The target was a YlxR domain-containing protein from Prochlorococcus, possibly a single domain of it, and the starting design was a 91-residue minibinder.

Target: MIQQRPVLRICISCRKTYDRKNLLKITKDHKQGIMFHKGMGRSAYICKSNKCYSDSKIKKKLQKALKTFLEPQFIEIFEKEITSYNDYPIEGI

Starting design: SRKELIKEFLKIAKEVVEKEKEKFPERKAQYYVNLGKNFFVLNGIDKDGIEEYLRSAVIKDGNLIPKPIDPNEYEDEQEEIPFEELLELYL

Modelled complex:
Amino acid sequence: MIQQRPVLRICISCRKTYDRKNLLKITKDHKQGIMFHKGMGRSAYICKSNKCYSDSKIKKKLQKALKTFLEPQFIEIFEKEITSYNDYPIEGI
Amino acid sequence: SRKELIKEFLKIAKEVVEKEKEKFPERKAQYYVNLGKNFFVLNGIDKDGIEEYLRSAVIKDGNLIPKPIDPNEYEDEQEEIPFEELLELYL
């Protein structure tokens, strides 16, 4: 039985390395635009943590990381996605 | 066999990695292969943690079919292995 290696990625918000399963994946899919968790394209990762979700610069960091413009409505869509995870409450900012 | 399919994908992936290094010699990405139950994916990850999808193939009827993975066919359970390490294991 082959021991499974942890899949590691860097959070674009805090710049620390974590197991991918503890990170939110955001992809610019070449067919469907911005997708969460899935997609074939350029991807960036953010901790599933209140501090990183609430990063005031997260939109700018994502635009730079994905090399794409994010519509003004992105913050609302992003907030809807993270509130669907009961295990990751949003701290006030 | 699954080993033979992995070797077949690695031949494809090797060519892709070589072309990426030739096209972008200044980019020092690390390359990884994700081994899913019914698909393989090659990704490049730069030092800033940005992931680029490079190539994939699906397994259908015991054959490897190079094509993008439909989001509906994607599965979370995958083993990720550095490309160079996987290449050494299977050559």
């Amino acid at each position: 039985m082959i021991q499974q290696r942890p899949v590691l990625r860097i959070c674009i918000s805090c710049r620390k390395t974590y197991d991918r399963k503890n990170l939110l994946k955001i992809t610019k899919d070449h067919k469907q635009g911005i997708m969460f968790h899935k997609g074939m394209g350029r991807s960036a990762y953010i901790c599933k943590s209140n501090k990183c979700y609430s990063d005031s610069k997260i939109k700018k960091k994502l635009q730079k990381a994905l090399k794409t413009f994010l519509e003004p409505q992105f913050i609302e869509i992003f907030e809807k996605e993270i509130t669907s995870y009961n295990d990751y409450p949003i701290e006030g900012i | 066999s699954r080993k033979e399919l992995i070797k077949e994908f690695l031949k494809i992936a090797k060519e892709v990695v070589e072309k990426e290094k030739e096209k972008f010699p200044e980019r020092k990405a690390q390359y990884y292969v994700n081994l899913g139950k019914n698909f393989f994916v090659l990704n490049g990850i730069d030092k800033d943690g940005i992931e680029e999808y490079l190539r994939s193939a699906v397994i259908k009827d015991g054959n490897l079919i190079p094509k993008p993975i439909d989001p509906n066919e994607y599965e979370d359970e995958q083993e990720e292995i550095p490309f160079e390490e996987l290449l050494e294991l299977y050559l």

The binder's third strand paired with the target's backbone, E51 with target S43 and Y53 with target G41. Binder I45 lay against target R9, and binder I50 against target R42 and A65. Around them, the binder's D48, E51, E52, E80 and E85 formed salt bridges with the target's arginines, while a long binder loop passed over target M40. Every structure and every verdict on binding here was computed, not measured.

## Design 1: Q78→F

Binder Q78, in a loop, had no stable contact with the target. With phenylalanine there, the design outperformed the start in silico and became the current lead. The ring lay against target R20, probably helping because arginine's flat, charged head suits an aromatic face. Binder E51 also gained a salt bridge to target K25, while binder Y74 left target M40.

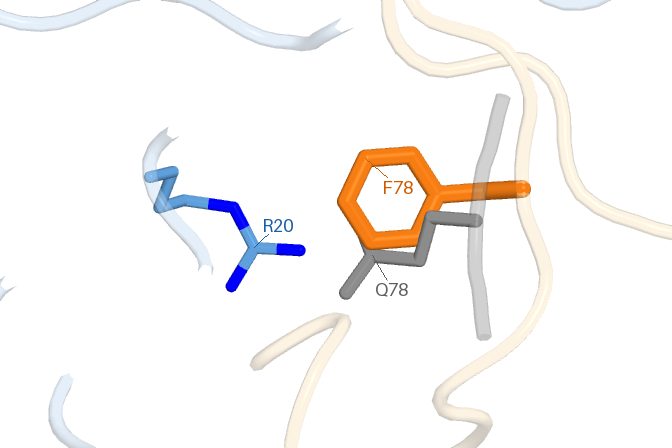
Q78→F beside target R20, with the old side chain gray, the new one orange and the target's residues blue. Throughout, dashed lines are the polar contacts of just the one model drawn; the discussion ignores those that don't recur across predictions.

## Design 2: P68→E, N72→D, L in place of E79

Binder P68 had rested on target M40, N72 had hydrogen-bonded to target R20 and the H37 backbone, and E79 had grazed target I2. By the model, the new design was more likely to bind, and all three swaps were carried forward. E68 hydrogen-bonded to target H30 and paired with K31, D72 formed salt bridges to target R20 and K25, and L79 leaned on target Q4. Binder E51 gave up K25. Adding acids opposite basic residues plausibly helped, though no one swap could take the credit.

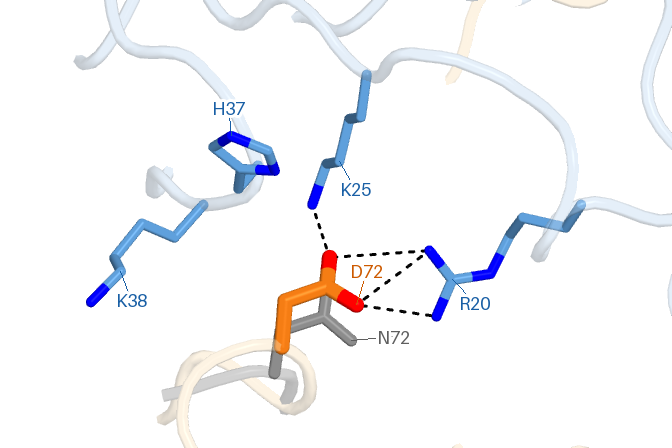
N72→D with target R20, K25, H37 and K38.

## Design 3: D48→M, E73→W, E85→V

These three binder acids had formed salt bridges with target R15, K38 and R5, respectively. Replacing them made the design far less likely to bind, by the model, and no reliable pose emerged. Removing three charge pairs at once from so basic a surface was the likely cost.

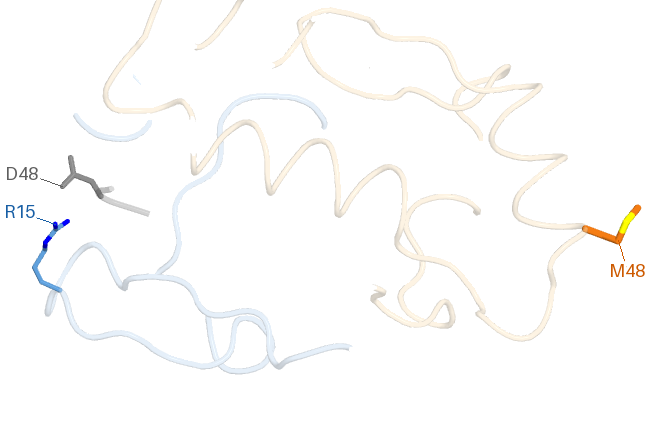
D48→M near target R15, with the variant laid onto the earlier design's pose.

## Design 4: E52→Y

Binder E52, on the pairing strand, had a salt bridge to target R42. The tyrosine version underperformed the current lead in silico. Y52 lay along R42 and hydrogen-bonded to it, but binder Y53 lost its packing on target G41. In this setting, the ring apparently did not repay the lost charge pair and its neighbour's lost contact.

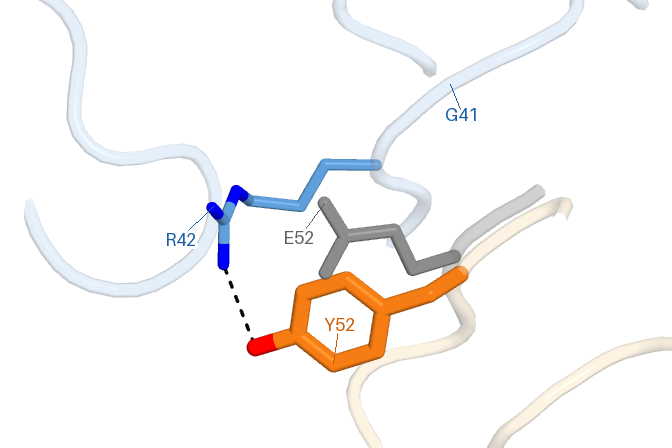
E52→Y with target G41 and R42.

## Design 5: D72→E, E73→A, L79→H

Binder D72 had bridged target R20 and K25, E73 had paired with target K38, and L79 had rested on target Q4. The model rated this combination less likely to bind. E72 kept both bridges and added packing on target K25, H37 and K38, while H79 touched target I2 and hydrogen-bonded to Q4. A73 scarcely reached K38. Extra contacts did not make a better design, and the responsible swap remained unclear.

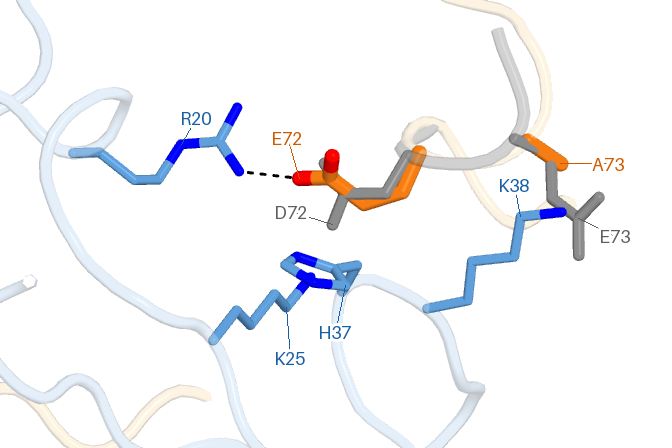
D72→E and E73→A among target R20, K25, H37 and K38.

## Design 6: E52→Y, E73→Q, L89→E

In the current lead, binder E52 and E73 paired with target R42 and K38, and L89 sat against target I2. This design outperformed it in silico by a wide margin and took its place, with all three swaps retained.

Y52 again lay on R42 and hydrogen-bonded to it, this time without costing Y53 its packing. Q73 hydrogen-bonded to the target's H37 backbone, and E89 only brushed I2. Elsewhere, binder E75 gained a salt bridge to target R20, and binder F78 added packing on target V7 and a backbone hydrogen bond to Q4. Since E52→Y alone had hurt, the gain presumably came from the other swaps or the combination, perhaps through a better-seated loop.

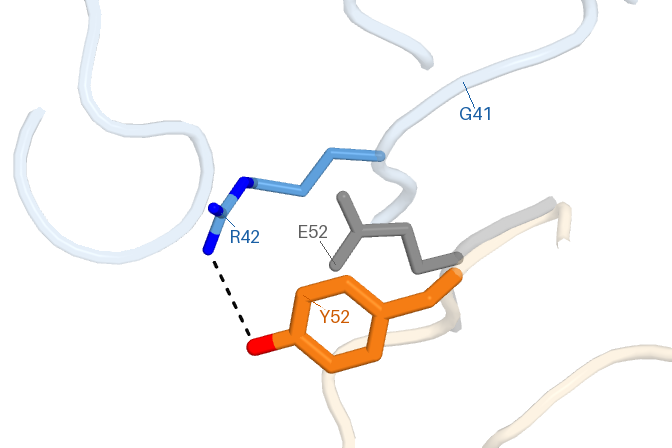
E52→Y alongside target G41 and R42.

## Design 7: L79→I, P82→R, E89→D

Binder L79 now lay against target I2 and Q4, while P82 and E89 had only glancing contacts with target R5 and I2. The result was much less likely to bind, by the model. I79 hardly reached Q4, and neither R82 nor D89 held a contact. Isoleucine's branching may have fitted poorly, and arginine near target R5 may have been unwelcome.

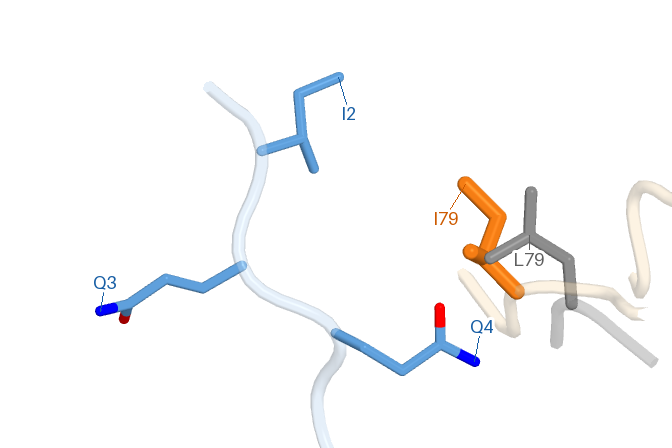
L79→I near target I2, Q3 and Q4.

## Design 8: D70→T, E75→D, F78→V

Binder D70 had hydrogen-bonded to the target's G39 backbone and touched M40. E75 had paired with target R20, and F78 had contacted target Q4, V7 and R20. In silico, the design underperformed badly, and the model could not place it with confidence. Shortening both 75 and 78 may have loosened the hold on R20, though D70→T could also have contributed.

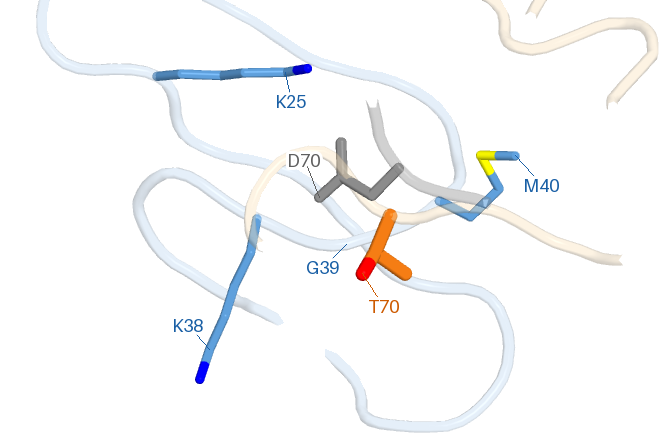
D70→T with target K25, K38, G39 and M40.

## Design 9: L79→Y

Binder L79, on the fifth strand, packed against target I2 and Q4. Tyrosine alone left the design far less likely to bind, by the model. Y79 kept Q4 but lost I2, and binder F78 lost its backbone hydrogen bond to Q4. The larger ring probably fitted the target's N-terminal segment less well than leucine.

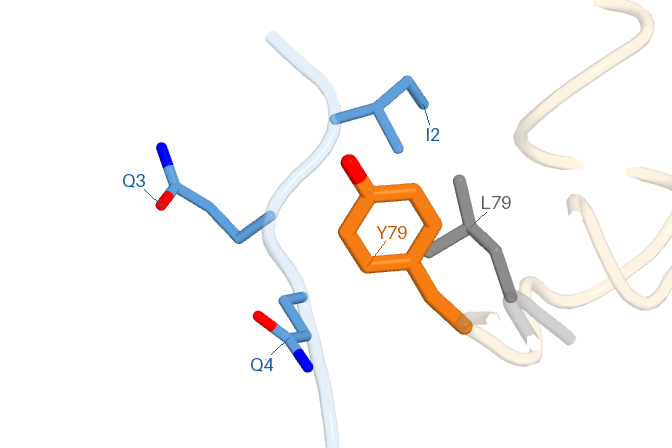
L79→Y near target I2, Q3 and Q4.

## Design 10: I45→E, E75→S, I81→S

Binder I45 had packed on target R9, E75 had paired with target R20, and I81 had covered target I2. The design markedly underperformed the current lead in silico. E45 made a salt bridge to R9, but S75 held nothing and S81 merely skimmed target I2, Q3 and Q4. New backbone hydrogen bonds formed with target Q4, R5 and V7, while binder Q73 lost its bond to target H37 and F78 its bond to Q4. The gains apparently could not replace two hydrophobic contacts and the R20 bridge.

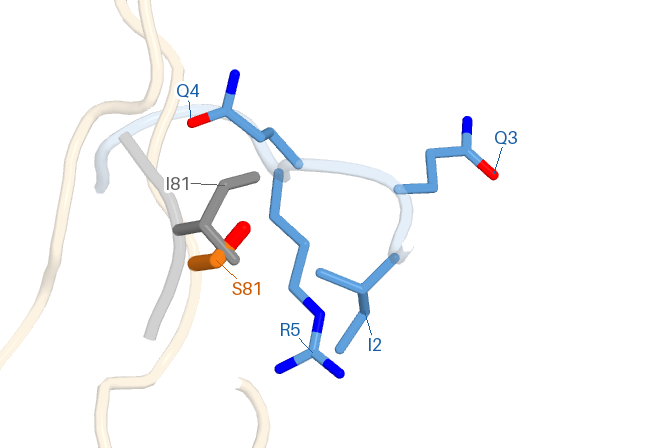
I81→S with target I2, Q3, Q4 and R5.

## Design 11: E51→N

Besides pairing with the target's S43 backbone, binder E51 formed a salt bridge to target R9 and both packed against and hydrogen-bonded to target Y45. With asparagine, binding became far less likely, by the model, and no dependable pose was found. A shorter, neutral side chain presumably could not serve both R9 and Y45.

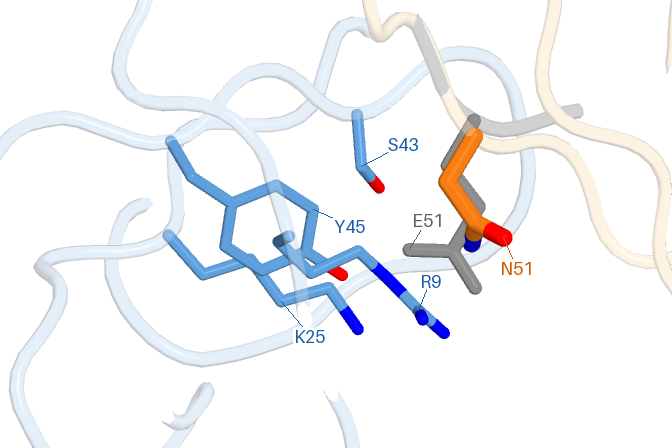
E51→N with target R9, K25, S43 and Y45.

## Design 12: Y52→W, Y53→F, I69→V

Binder Y52 had engaged target R42, Y53 had lain on target M40 and G41, and I69 had grazed M40. Together the swaps underperformed heavily in silico. W52 made only faint contact with G41 and R42, F53 kept M40 and the backbone pairing but no longer packed on G41, and V69 changed little. Binder E68 left M40, the E75–R20 and F78–Q4 links from binder to target broke, and binder R27 came near the like-charged target K67. Losing the grip on R42 was one plausible cause.

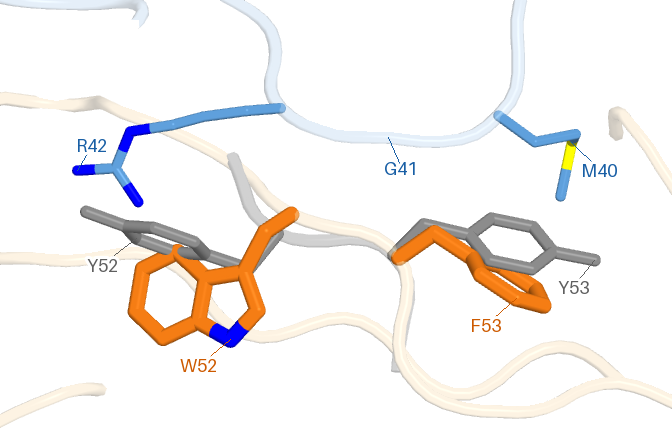
Y53→F and Y52→W with target M40, G41 and R42.

## Design 13: I45→Q

Binder I45, on the second strand, rested against target R9. The model judged the glutamine version much less likely to bind. Q45 only brushed target L8 and R9. Binder D70 gained a bridge to target K25 and Q73 touched target K38, but E75 and F78 again lost their bonds to target R20 and Q4. Together with I45→E, this suggested that R9's aliphatic stem wanted a hydrophobic neighbour here.

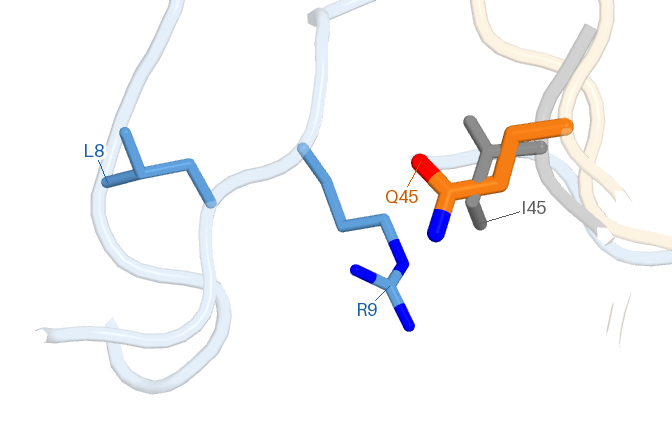
I45→Q beside target L8 and R9.

## Design 14: E51→A

This swap removed the binder side chain that tied target R9 to Y45. The design underperformed severely in silico and had no trustworthy pose. Alanine can still make backbone hydrogen bonds, so, as with asparagine, the missing charge and reach were the likely problem.

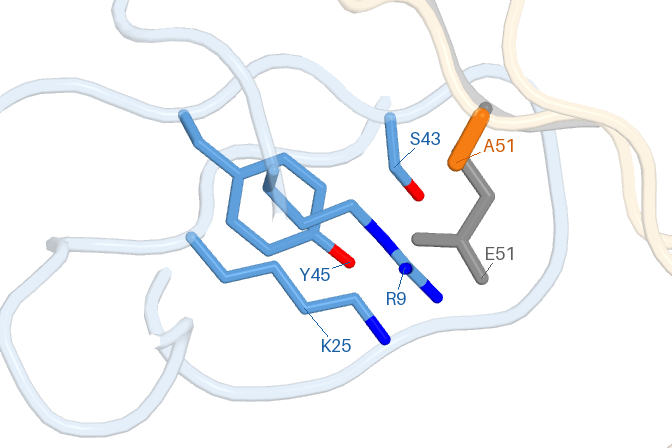
E51→A with target R9, K25, S43 and Y45.

## Design 15: E68→G

Binder E68 hydrogen-bonded to target H30, paired with K31, and packed on H30 and M40. Glycine made binding far less likely, by the model. G68 barely met M40, and further along the loop, binder Q73, E75 and F78 lost their bonds to target H37, R20 and Q4. The glutamate seemed to anchor the whole loop.

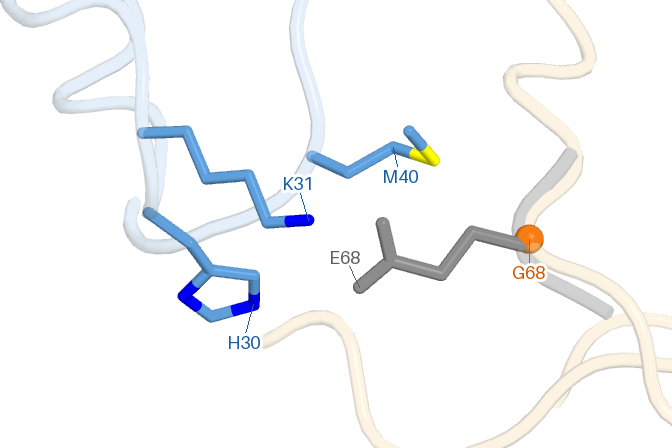
E68→G with target H30, K31 and M40.

## Design 16: E68→D

Here the binder acid that contacted target H30, K31 and M40 was shortened by one carbon. In silico, it underperformed the current lead by a large margin. D68 kept the K31 salt bridge but lost H30 and M40, while binder E75 let go of target R20 and F78 of target V7. Charge alone was apparently insufficient without glutamate's length.

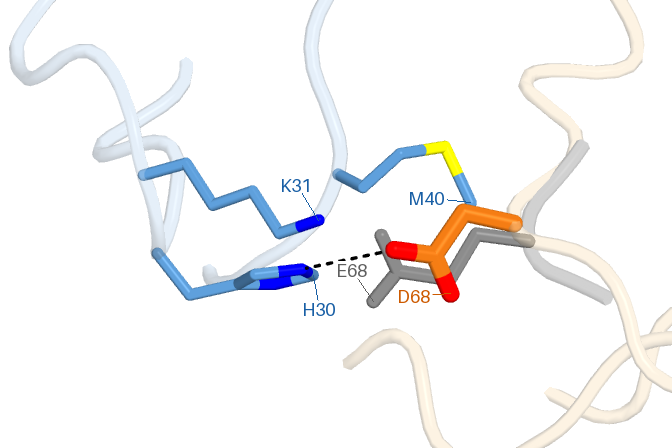
E68→D with target H30, K31 and M40.

## Design 17: E51→S, Y52→Q, E80→F

Binder E51 and E80 had both formed salt bridges to target R9. E51 also held target Y45, E80 touched target V7, and Y52 engaged target R42. The design was far less likely to bind, by the model. S51 kept only the backbone pairing, Q52 touched R42 without a hydrogen bond, and F80 retained just V7. Binder D70 and D72 gained contacts, but E75 and F78 released target R20, and binder R27 approached target K67. Leaving R9 without either acid probably mattered, in keeping with the other swaps at 51.

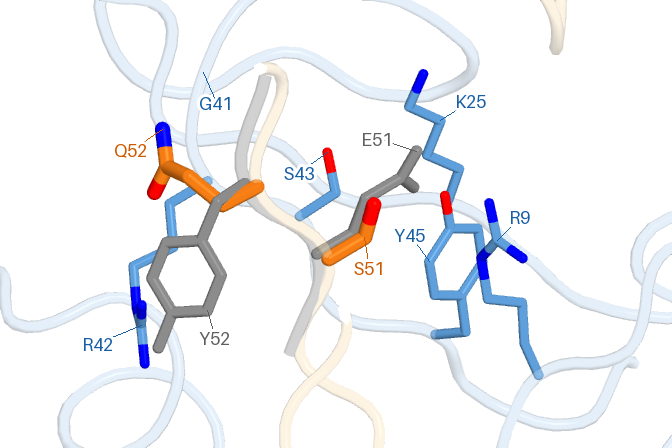
E51→S and Y52→Q with target R9, K25, G41, R42, S43 and Y45.

## What the target wants

The best overall was design 6, which carried Q78→F, P68→E, N72→D, E79→L, E52→Y, E73→Q and L89→E. It far outperformed the start in silico, with a confidently predicted interface, although binder R27 sat near the like-charged target R42.

Final design: SRKELIKEFLKIAKEVVEKEKEKFPERKAQYYVNLGKNFFVLNGIDKDGIEYYLRSAVIKDGNLIPKEIDPDQYEDEFLEIPFEELLEEYL

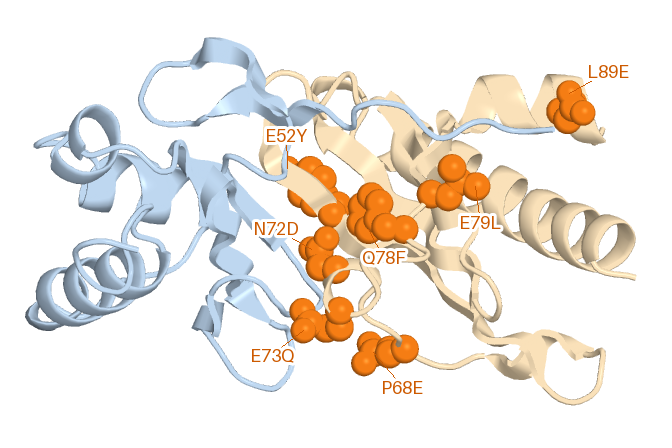
The whole final complex, with the target pale blue, the binder pale orange and side chains that differ from the start as orange spheres.

The predictions favored a binder strand paired with target G41 and S43, flanked by acids that could reach the target's basic residues. Single swaps gave the clearest evidence: glutamate at binder 51 for target R9 and Y45, glutamate at 68 for target H30, K31 and M40, isoleucine at 45 against target R9, phenylalanine at 78 against target R20, and leucine at 79 against target I2 and Q4.

Support was less direct for acids at binder 48, 70, 72, 75, 80 and 85, tyrosine at 53 over target M40, and isoleucine at 81 over target I2. Tyrosine at 52 was favored only alongside Q73 and E89. The predictions argued against shortening or neutralizing the glutamates at 51 and 68, making 45 polar, enlarging 79 to tyrosine, and stripping away several salt bridges at once.